# Reading a minibinder interface on a luciferase family protein, one mutation at a time

The target is a luciferase family protein from the archaeon *Natrinema soli*. The binder is a small helical protein that places its second and third helices, and the loops beside them, against the target. All structures here are modelled, and the binding effects, plausible as they may be, are computed predictions that nobody has measured.

Target sequence: MQSERHGEKRYYETMTTEDHQHETYLEQVTETVSSWPGIVTDEGRFSSTTFRVEDRDIGHIHSWGPVDIGYPQALRKQLIAEGETGEHHVVSDRATTFHVEAAADVEQAVTLFRLSYLYQVLVLQSHGGVDAELAAIDVSDELASMDVSEDIRAILEDIRSR

Starting binder sequence: KKKDDDDDEEEEKREWLLALYYMYLMEIMHSPDFKNYSDFKQRQVRDAIDDIEEYRKEKNYTKEERKEYYEMFKDQFESVIKRLQ

The predicted pose of the binder on its target:
């Protein structure tokens, strides 16, 4: 294990292995989502990092692990039914919560944010006037390459065809 | 009505519990052992304290919003306490 951050150096062992791994998981999710075209990343309330594309909320992640994302009802319902994410503590027809606790959760959190992102990109594309980089995104191709169920793809394709 | 009285009682209970979470976190932060926790664990405790303090500064939350935030703080508290193992 090696770390060069902070002008460094004797970084080793300032944290337990569990602490280091968890902090790294949150950083990986944040760095990945922040890299997507058009994403604006901000500090949110209550120790959260928020992501949006234009004025559309993608979701947020809290420093202690929960990923809170709102989806359209059909997508939310299907994701929960598949066990891909969970119910939010609020009774809502859009809200979900997924906790990042282990290495496998990083990829899952990124996938959940990617679904939210692609949905919002579809909405922006449908209204016109979207930035060229967002307009160039082929959501169908993106979905085909993602590790998501055919049922999830069908729901997003149905939304796109409206 | 009677439904409103039950809601008010539950809200008072939630506020009492939130105060207990806050007091416990403050006790941890001021304990002799706190400086022995990793930087990450210290930040988790401080974040939870700061987040409750930020919540308390706003007075215009609806009852529904206060219930939502209580559940968030409970989740945060439980996560932080588990990590202090």
């Amino acid at each position: 294990m090696q770390s060069e951050r902070h002008g460094e150096k004797r970084y080793y062992e300032t944290m337990t292995t569990e602490d280091h791994q968890h902090e790294t998981y949150l950083e990986q999710v944040t760095e990945t989502v922040s890299s997507w075209p058009g994403i604006v990343t901000d500090e949110g309330r209550f120790s959260s990092t928020t992501f949006r594309v234009e004025d559309r909320d993608i979701g947020h992640i809290h420093s202690w692990g929960p990923v809170d994302i709102g989806y359209p009802q059909a997508l939310r319902k299907q994701l929960i039914a598949e066990g891909e994410t969970g119910e939010h503590h609020v009774v809502s027809d859009r809200a979900t919560t997924f906790h990042v606790e282990a290495a496998a959760d990083v990829e899952q959190a990124v996938t959940l944010f990617r679904l939210s992102y692609l949905y919002q990109v579809l909405v922006l594309q449908s209204h016109g006037g979207v930035d060229a980089e967002l307009a160039a995104i082929d959501v169908s191709d993106e979905l085909a390459s993602m590790d998501v169920s055919e049922d999830i793809r069908a729901i997003l394709e149905d939304i796109r065809s409206r | 009505k009677k439904k409103d009285d039950d809601d008010d009682e539950e809200e008072e209970k939630r506020e009492w519990l939130l105060a207990l979470y806050y007091m416990y976190l403050m006790e941890i932060m001021h304990s002799p052992d706190f400086k022995n926790y990793s930087d990450f664990k210290q930040r988790q405790v401080r974040d939870a304290i700061d987040d409750i303090e930020e919540y308390r500064k706003e007075k215009n939350y609806t009852k529904e919003e206060r219930k939502e935030y209580y559940e968030m703080f409970k989740d945060q508290f439980e996560s932080v306490i588990k990590r202090l193992q």

In the starting pose, helix 2 of the binder lies along an acidic stretch of the target. The binder's F40 packs against the target's M15, D19, H22 and E23, K41 lies on D19, and R43 forms a salt bridge with E23. Further along, the binder's D51, E54 and Y55 surround the target's F46. Helix 3 adds Y69, which hydrogen-bonds to the target's R45, and D75, which hydrogen-bonds to W64 and H99.

Each round mutates the template, meaning the best design so far. A mutant replaces the template only if it is predicted to bind better.

## K41T

Q: The binder's K41, on helix 2, packs against the target's D19. What happens when this long, positively charged side chain becomes a short, neutral threonine?

A: The mutation is predicted to be neutral, and the template stays as it is. T41 hydrogen-bonds to D19, while the binder's R83 now forms a salt bridge with that same aspartate and gives up its hydrogen bond to the backbone of W64. Probably a polar partner for D19 is enough here, with R83 supplying the positive charge.

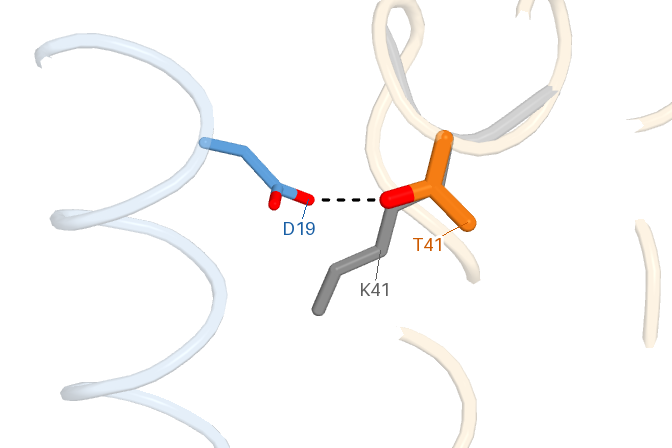
K41T on the binder beside the target's D19, with the old side chain in gray, the new one in orange and the target in blue. Dashes in these pictures mark polar contacts in a single prediction; the description keeps to bonds found in a majority of the models.

## F40Y

Q: F40 sits on helix 2 of the binder, packed on the target's M15, D19, H22 and E23. Tyrosine keeps the aromatic ring and adds a hydroxyl. Does that help among such polar neighbors?

A: F40Y is predicted to be beneficial, and it becomes the new template. Y40 still packs on D19, H22 and E23, no longer reaches M15, and gains a hydrogen bond to H22. The likely reason is that the hydroxyl suits this polar surface better than a purely hydrophobic ring edge.

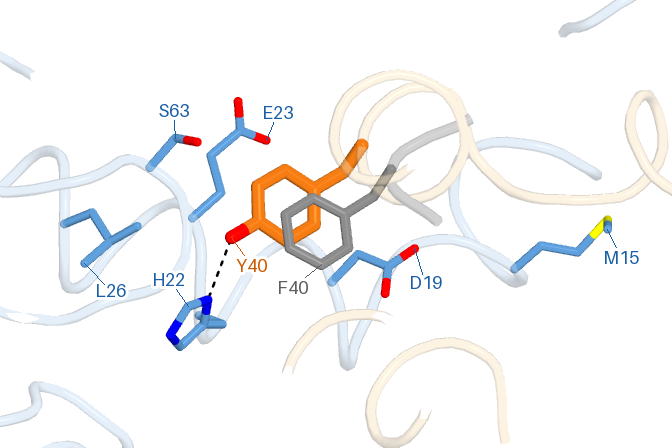
F40Y on the binder, near the target's M15, D19, H22, E23, L26 and S63.

## S79R

Q: In the template, the binder's S79, on helix 3, packs on the target's W64 and hydrogen-bonds to its backbone. Can a large, charged arginine take its place?

A: Predicted effect: neutral. The template is unchanged. R79 leaves W64 for H99, where it packs and hydrogen-bonds, and it forms a salt bridge with the target's E101. Meanwhile the binder's D75 loses its own hydrogen bond to H99. The new contacts may simply offset the lost ones.

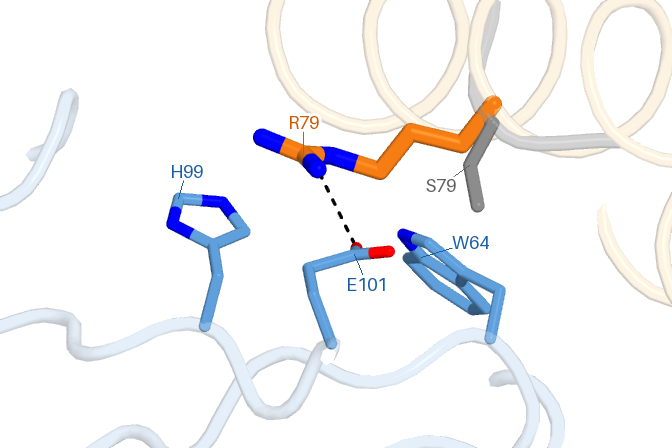
S79R on the binder, with the target's W64, H99 and E101.

## Y40W

Q: Back to helix 2, where the binder's Y40 packs on the target's D19, H22 and E23 and hydrogen-bonds to H22. Would a larger aromatic, tryptophan, do as well?

A: No; it is predicted to be deleterious, so Y40 stays in the template. W40 packs on the same three residues but lacks the hydrogen bond to H22. The binder's Q44 and D47 also lose their hydrogen bonds to S63. Aromatic packing alone seems insufficient here, in keeping with the earlier difference between phenylalanine and tyrosine.

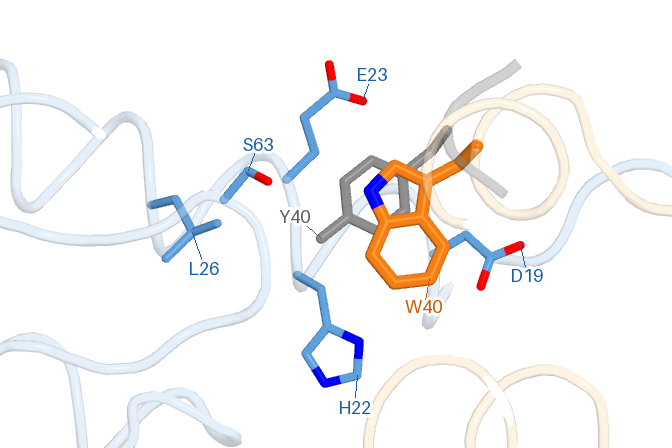
Y40W on the binder, near the target's D19, H22, E23, L26 and S63.

## S79I

Q: S79 again, packing on the target's W64 and hydrogen-bonding to its backbone. This time the replacement is isoleucine, greasy and unable to hydrogen-bond through its side chain. Is the polar group missed?

A: Apparently not, since the mutation is predicted to be neutral and the template carries on unaltered. I79 still packs on W64, though its hydrogen bond is gone, and the binder's K41 loses a salt bridge with D19. Hydrophobic contact with the tryptophan probably makes up for some of this.

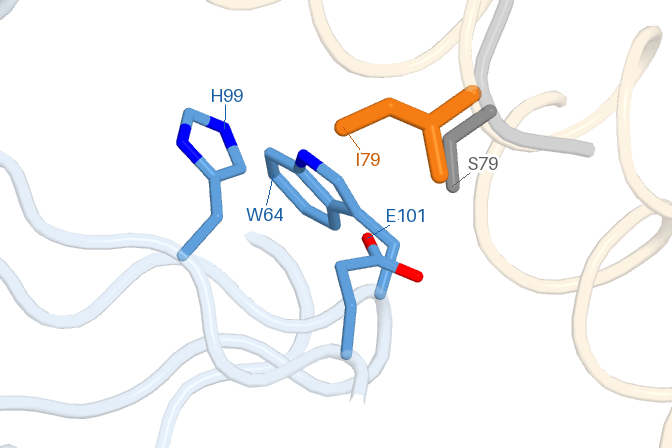
S79I on the binder, with the target's W64, H99 and E101.

## Y24D, D51N and S79R

Q: Three mutations arrive together. The binder's Y24, on helix 1, has no steady contact with the target. D51, on helix 2, packs on the target's F46 and hydrogen-bonds to S47, both side chain and backbone. S79 contacts W64 as before. What does the trio do?

A: It is predicted to be strongly deleterious, and the template is kept. The model does not settle on a trustworthy pose, so no new contacts can be read. S79R was neutral by itself, which points toward the other two or the combination. Putting a charge in place of an aromatic at position 24 could disturb the binder itself, but this round cannot prove it.

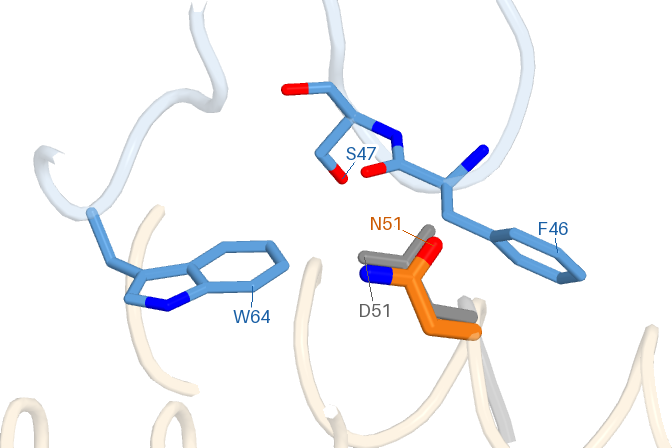
D51N from the triple mutant, laid onto the earlier pose beside the target's F46, S47 and W64.

## M23R, D50K and D51N

Q: D51N returns with two different partners. The binder's M23, on helix 1, and D50, on helix 2, have no steady contact with the target, while D51 touches F46 and S47. Does this set fare differently?

A: Yes, it is predicted to be beneficial, and all three mutations enter the template. N51 keeps its contacts with F46 and S47 and adds a hydrogen bond to the backbone of F46. R23 and K50 still have no steady contact. The set makes the binder less negative, which may help near the target's R45, but the gain cannot be assigned to any one mutation.

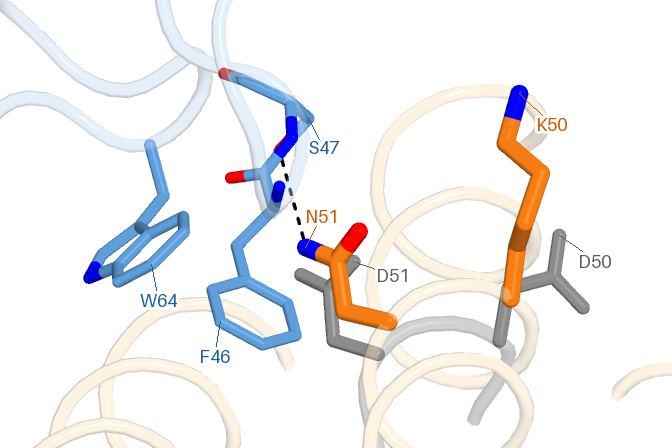
D51N and D50K on the binder, near the target's F46, S47 and W64.

## E54F, E68M and Y69Q

Q: The binder's E54 packs on the target's F46. E68 packs on V90 and uses its own backbone to hydrogen-bond to H89. Y69 packs on F46 and hydrogen-bonds to R45. What if all three are replaced, two of them by hydrophobic residues?

A: The combination is predicted to be highly deleterious and is not adopted. F54 and M68 keep the contacts of the residues they replace, including the backbone hydrogen bond at 68. Q69 still packs on F46 but loses its bond to R45, and N51 loses one to the backbone of S47. Losing the aromatic ring and hydroxyl at 69 is a plausible cause, though the three changes remain entangled.

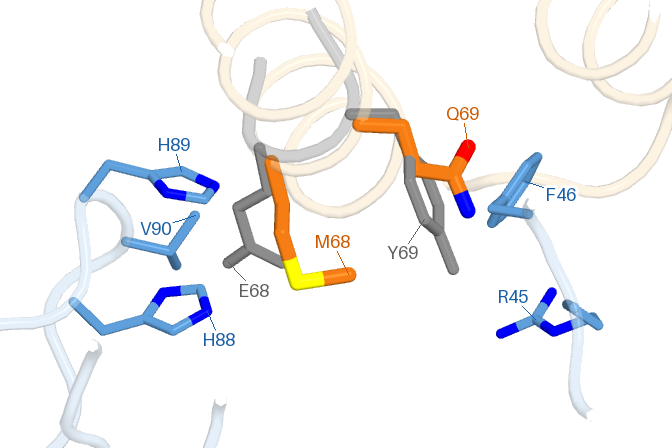
E68M and Y69Q on the binder, with the target's R45, F46, H88, H89 and V90.

## E58L

Q: The binder's E58 lies in the loop between helices 2 and 3 and has no steady contact with the target. Is it therefore free to become leucine?

A: Surprisingly, this single mutation is predicted to be severely deleterious, and E58 remains in the template. No reliable pose emerges, so there are no new contacts to compare. The contacts do not explain the result.

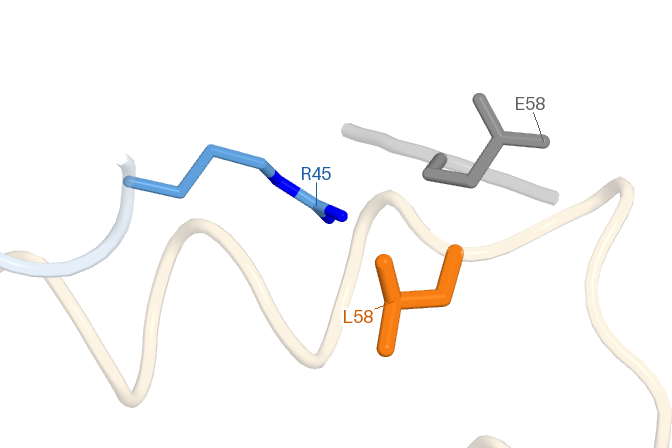
E58L, laid onto the earlier pose, with the target's R45.

## Y69Q, D75F and R83S

Q: All three residues sit on helix 3 of the binder. Y69 hydrogen-bonds to the target's R45 and packs on F46, D75 hydrogen-bonds to W64 and H99, and R83 packs on and hydrogen-bonds to H22. How much does the interface depend on them?

A: Heavily, it seems: the triple mutant is predicted to be strongly deleterious, and the template survives intact. The pose is too uncertain to show what replaces the old contacts. Three polar anchors change at once, and phenylalanine cannot hydrogen-bond through its side chain as aspartate does, but the shares of blame are unknown.

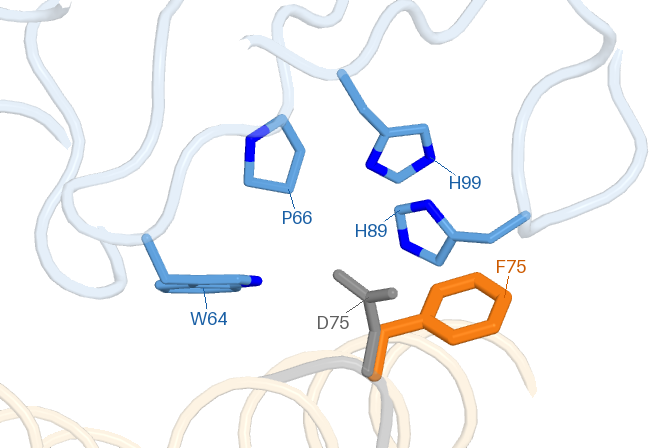
D75F on the binder, near the target's W64, P66, H89 and H99.

## L20Q

Q: The binder's L20, on helix 1, has no steady contact with the target. Does trading its greasy side chain for a polar glutamine matter?

A: The mutation is predicted to be neutral, leaving the template alone. Q20 makes no steady contact either, which fits a position away from the interface.

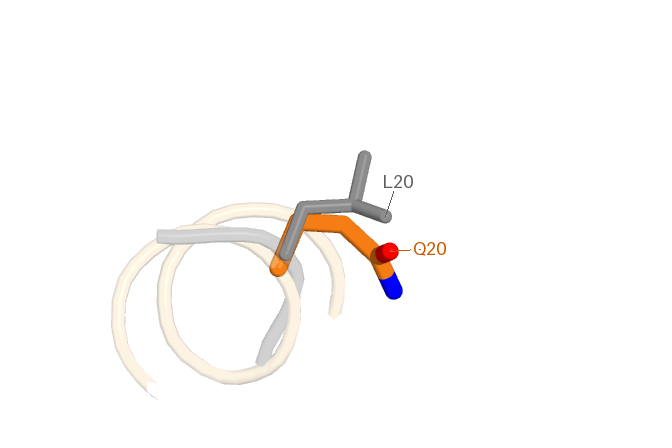
L20Q on the binder, where no target residue is close enough to be drawn.

## Y40R

Q: Y40 packs on the target's D19, H22 and E23 and hydrogen-bonds to H22. With two acids so close, could arginine be a better match?

A: It is predicted to be deleterious, so tyrosine keeps its place. R40 still hydrogen-bonds to H22 and adds a bond to the backbone of S63, but it no longer packs on H22. Nearby, the binder's Q44 loses its contacts with S63 and W64. Positive charge probably does not replace an aromatic ring that also carries a hydroxyl.

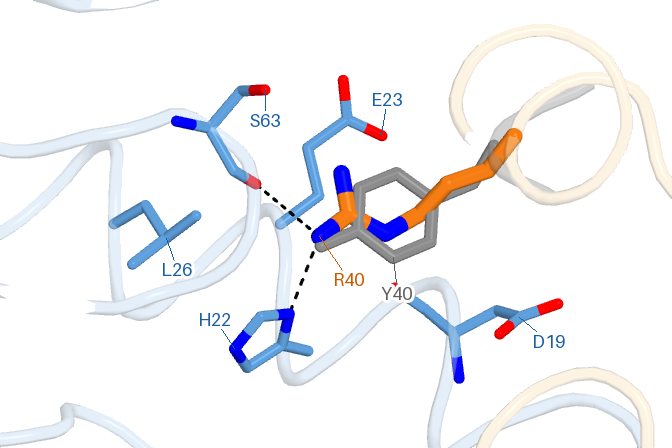
Y40R on the binder, near the target's D19, H22, E23, L26 and S63.

## E71M, F73K and S79T

Q: On the binder's helix 3, E71 packs on the target's H89, F73 on F46 and S79 on W64. What follows from changing all three?

A: The set is predicted to be deleterious and goes no further. Each new residue touches the same target residue as before, yet N51 loses a hydrogen bond to the backbone of S47, and E68 loses its backbone bond to H89. Swapping an aromatic for a charged lysine against F46 is one possible cause, but it is not isolated.

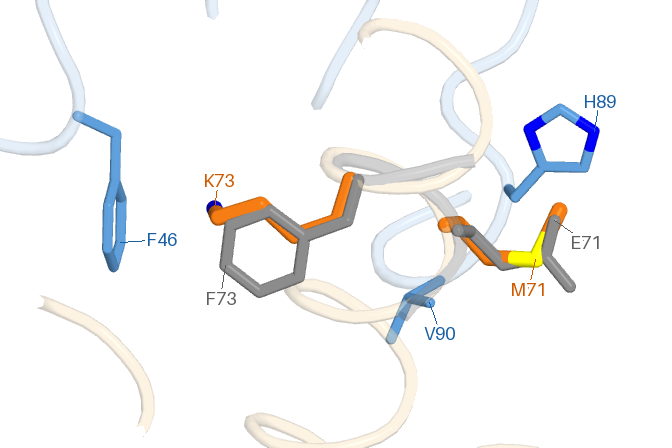
E71M and F73K on the binder, with the target's F46, H89 and V90.

## N51D

Q: The template's N51 hydrogen-bonds to S47 and to the backbone of F46 and S47, and packs on F46. What is lost if it reverts to aspartate?

A: Little, by this estimate: the reversion is predicted to be neutral, and the template keeps N51. D51 gives up the hydrogen bond to the backbone of F46 but retains the rest. Either small polar side chain seems to suit this spot, so D51N alone may not account for the earlier gain.

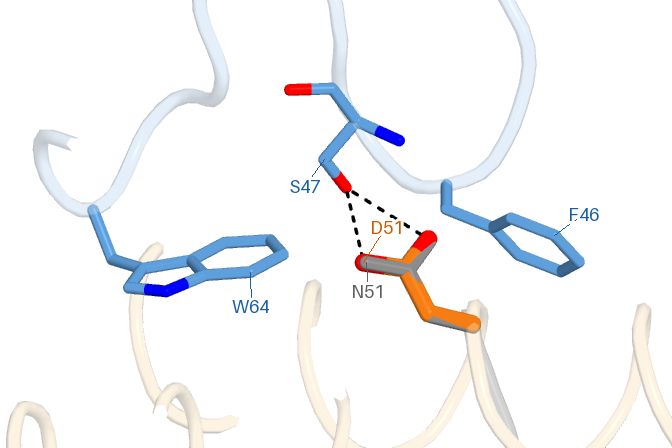
N51D on the binder, near the target's F46, S47 and W64.

## Y40E, E54R and D75E

Q: Y40 contacts the target's D19, H22 and E23, E54 packs on F46, and D75 hydrogen-bonds to W64 and H99. Can this trio be exchanged for other charged residues?

A: The result is predicted to be profoundly deleterious, and the template holds. No dependable pose is available for comparison. E40 would put a negative charge near D19 and E23, so repulsion is a reasonable suspect, though the other two mutations may contribute.

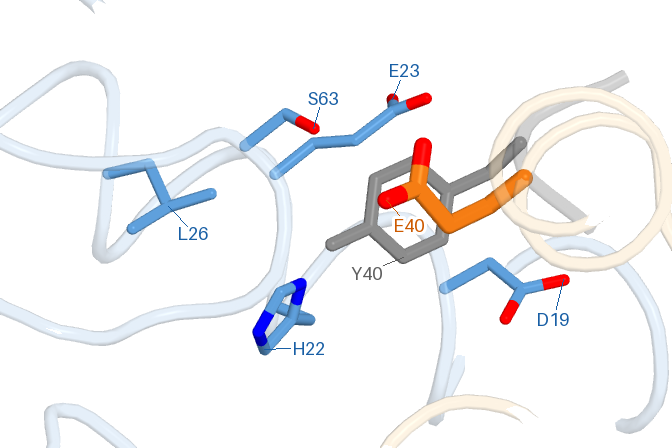
Y40E on the binder, near the target's D19, H22, E23, L26 and S63.

## E71L

Q: The binder's E71 packs on the target's H89. Does leucine, without the charge, serve as well?

A: It is predicted to be neutral, and E71 stays. L71 packs on H89 too, so charge appears unnecessary for this contact.

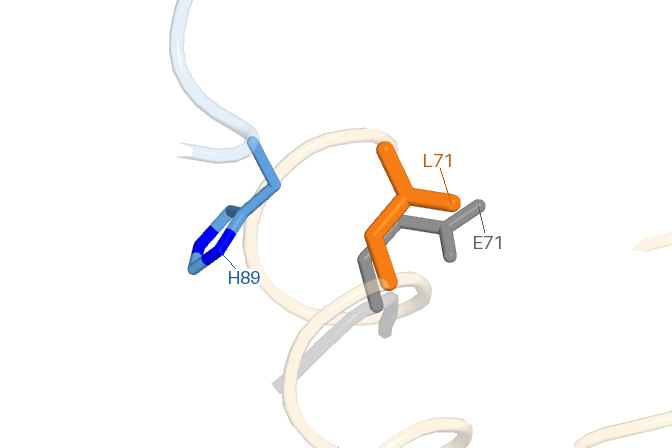
E71L on the binder, with the target's H89.

## K41Q, N51E and R83K

Q: K41 packs on and forms a salt bridge with the target's D19, N51 holds F46 and S47, and R83 packs on and hydrogen-bonds to H22. Each replacement looks fairly conservative. Are they tolerated together?

A: Far from it: the combination is predicted to be sharply deleterious, and the template is retained. The pose cannot be trusted, so the lost contacts cannot be traced. The longer, charged glutamate at 51 may fit poorly where asparagine and aspartate do well, but the cause remains unresolved.

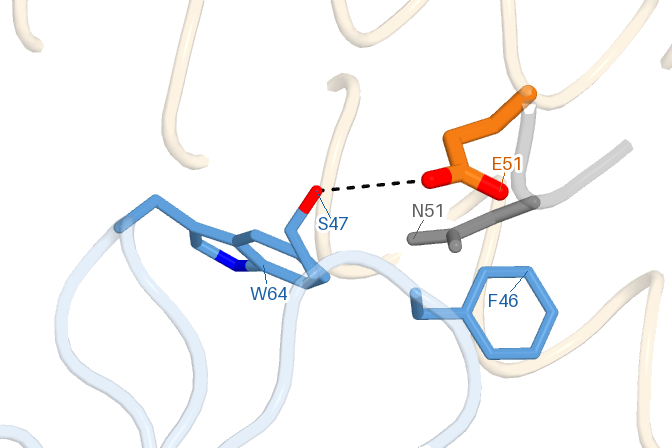
N51E on the binder, near the target's F46, S47 and W64.

## The best design

The overall best is the template that carries F40Y, M23R, D50K and D51N, and it is predicted to bind better than the starting design.

Final binder sequence: KKKDDDDDEEEEKREWLLALYYRYLMEIMHSPDFKNYSDYKQRQVRDAIKNIEEYRKEKNYTKEERKEYYEMFKDQFESVIKRLQ

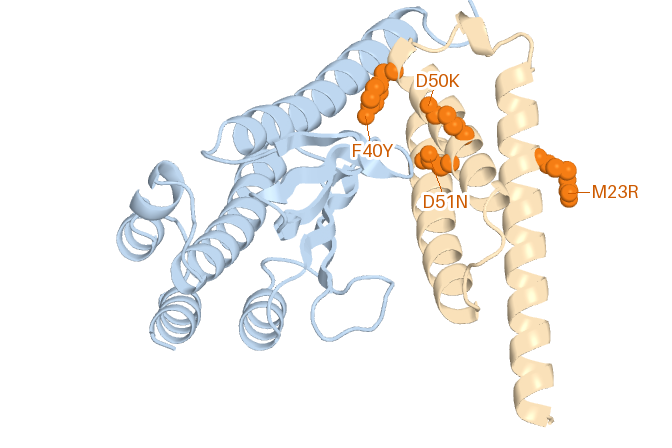
The whole final complex, with the target in pale blue, the binder in pale orange and the side chains that differ from the start as orange spheres.

## What this target wants from a binder

The clearest preference is at binder position 40, facing the target's D19, H22 and E23. The predictions favor tyrosine, which combines an aromatic ring with a hydroxyl. Phenylalanine, tryptophan and arginine each rank lower on their own, and glutamate appears only in a failing combination.

At position 51, beside F46 and S47, a small polar residue is favored, and asparagine and aspartate are nearly interchangeable. Glutamate is doubtful, having been tried only in company.

On helix 3, the predictions favor keeping Y69 against R45 and F46, and D75 near W64 and H99. Every set that changed either one fared much worse, although neither was tested alone. F73 against F46 and R83 against H22 deserve similar caution, on equally mixed evidence.

Other contacts are more forgiving. Position 41 accepts threonine, 71 accepts leucine, and 79 accepts arginine or isoleucine, each with no clear predicted change.

Distance from the target is no guarantee of freedom: L20Q is tolerated, but E58L is not, for reasons the contacts do not show. The predictions therefore favor keeping E58, avoiding negative charge beside D19 and E23, and testing changes to the polar anchors one at a time.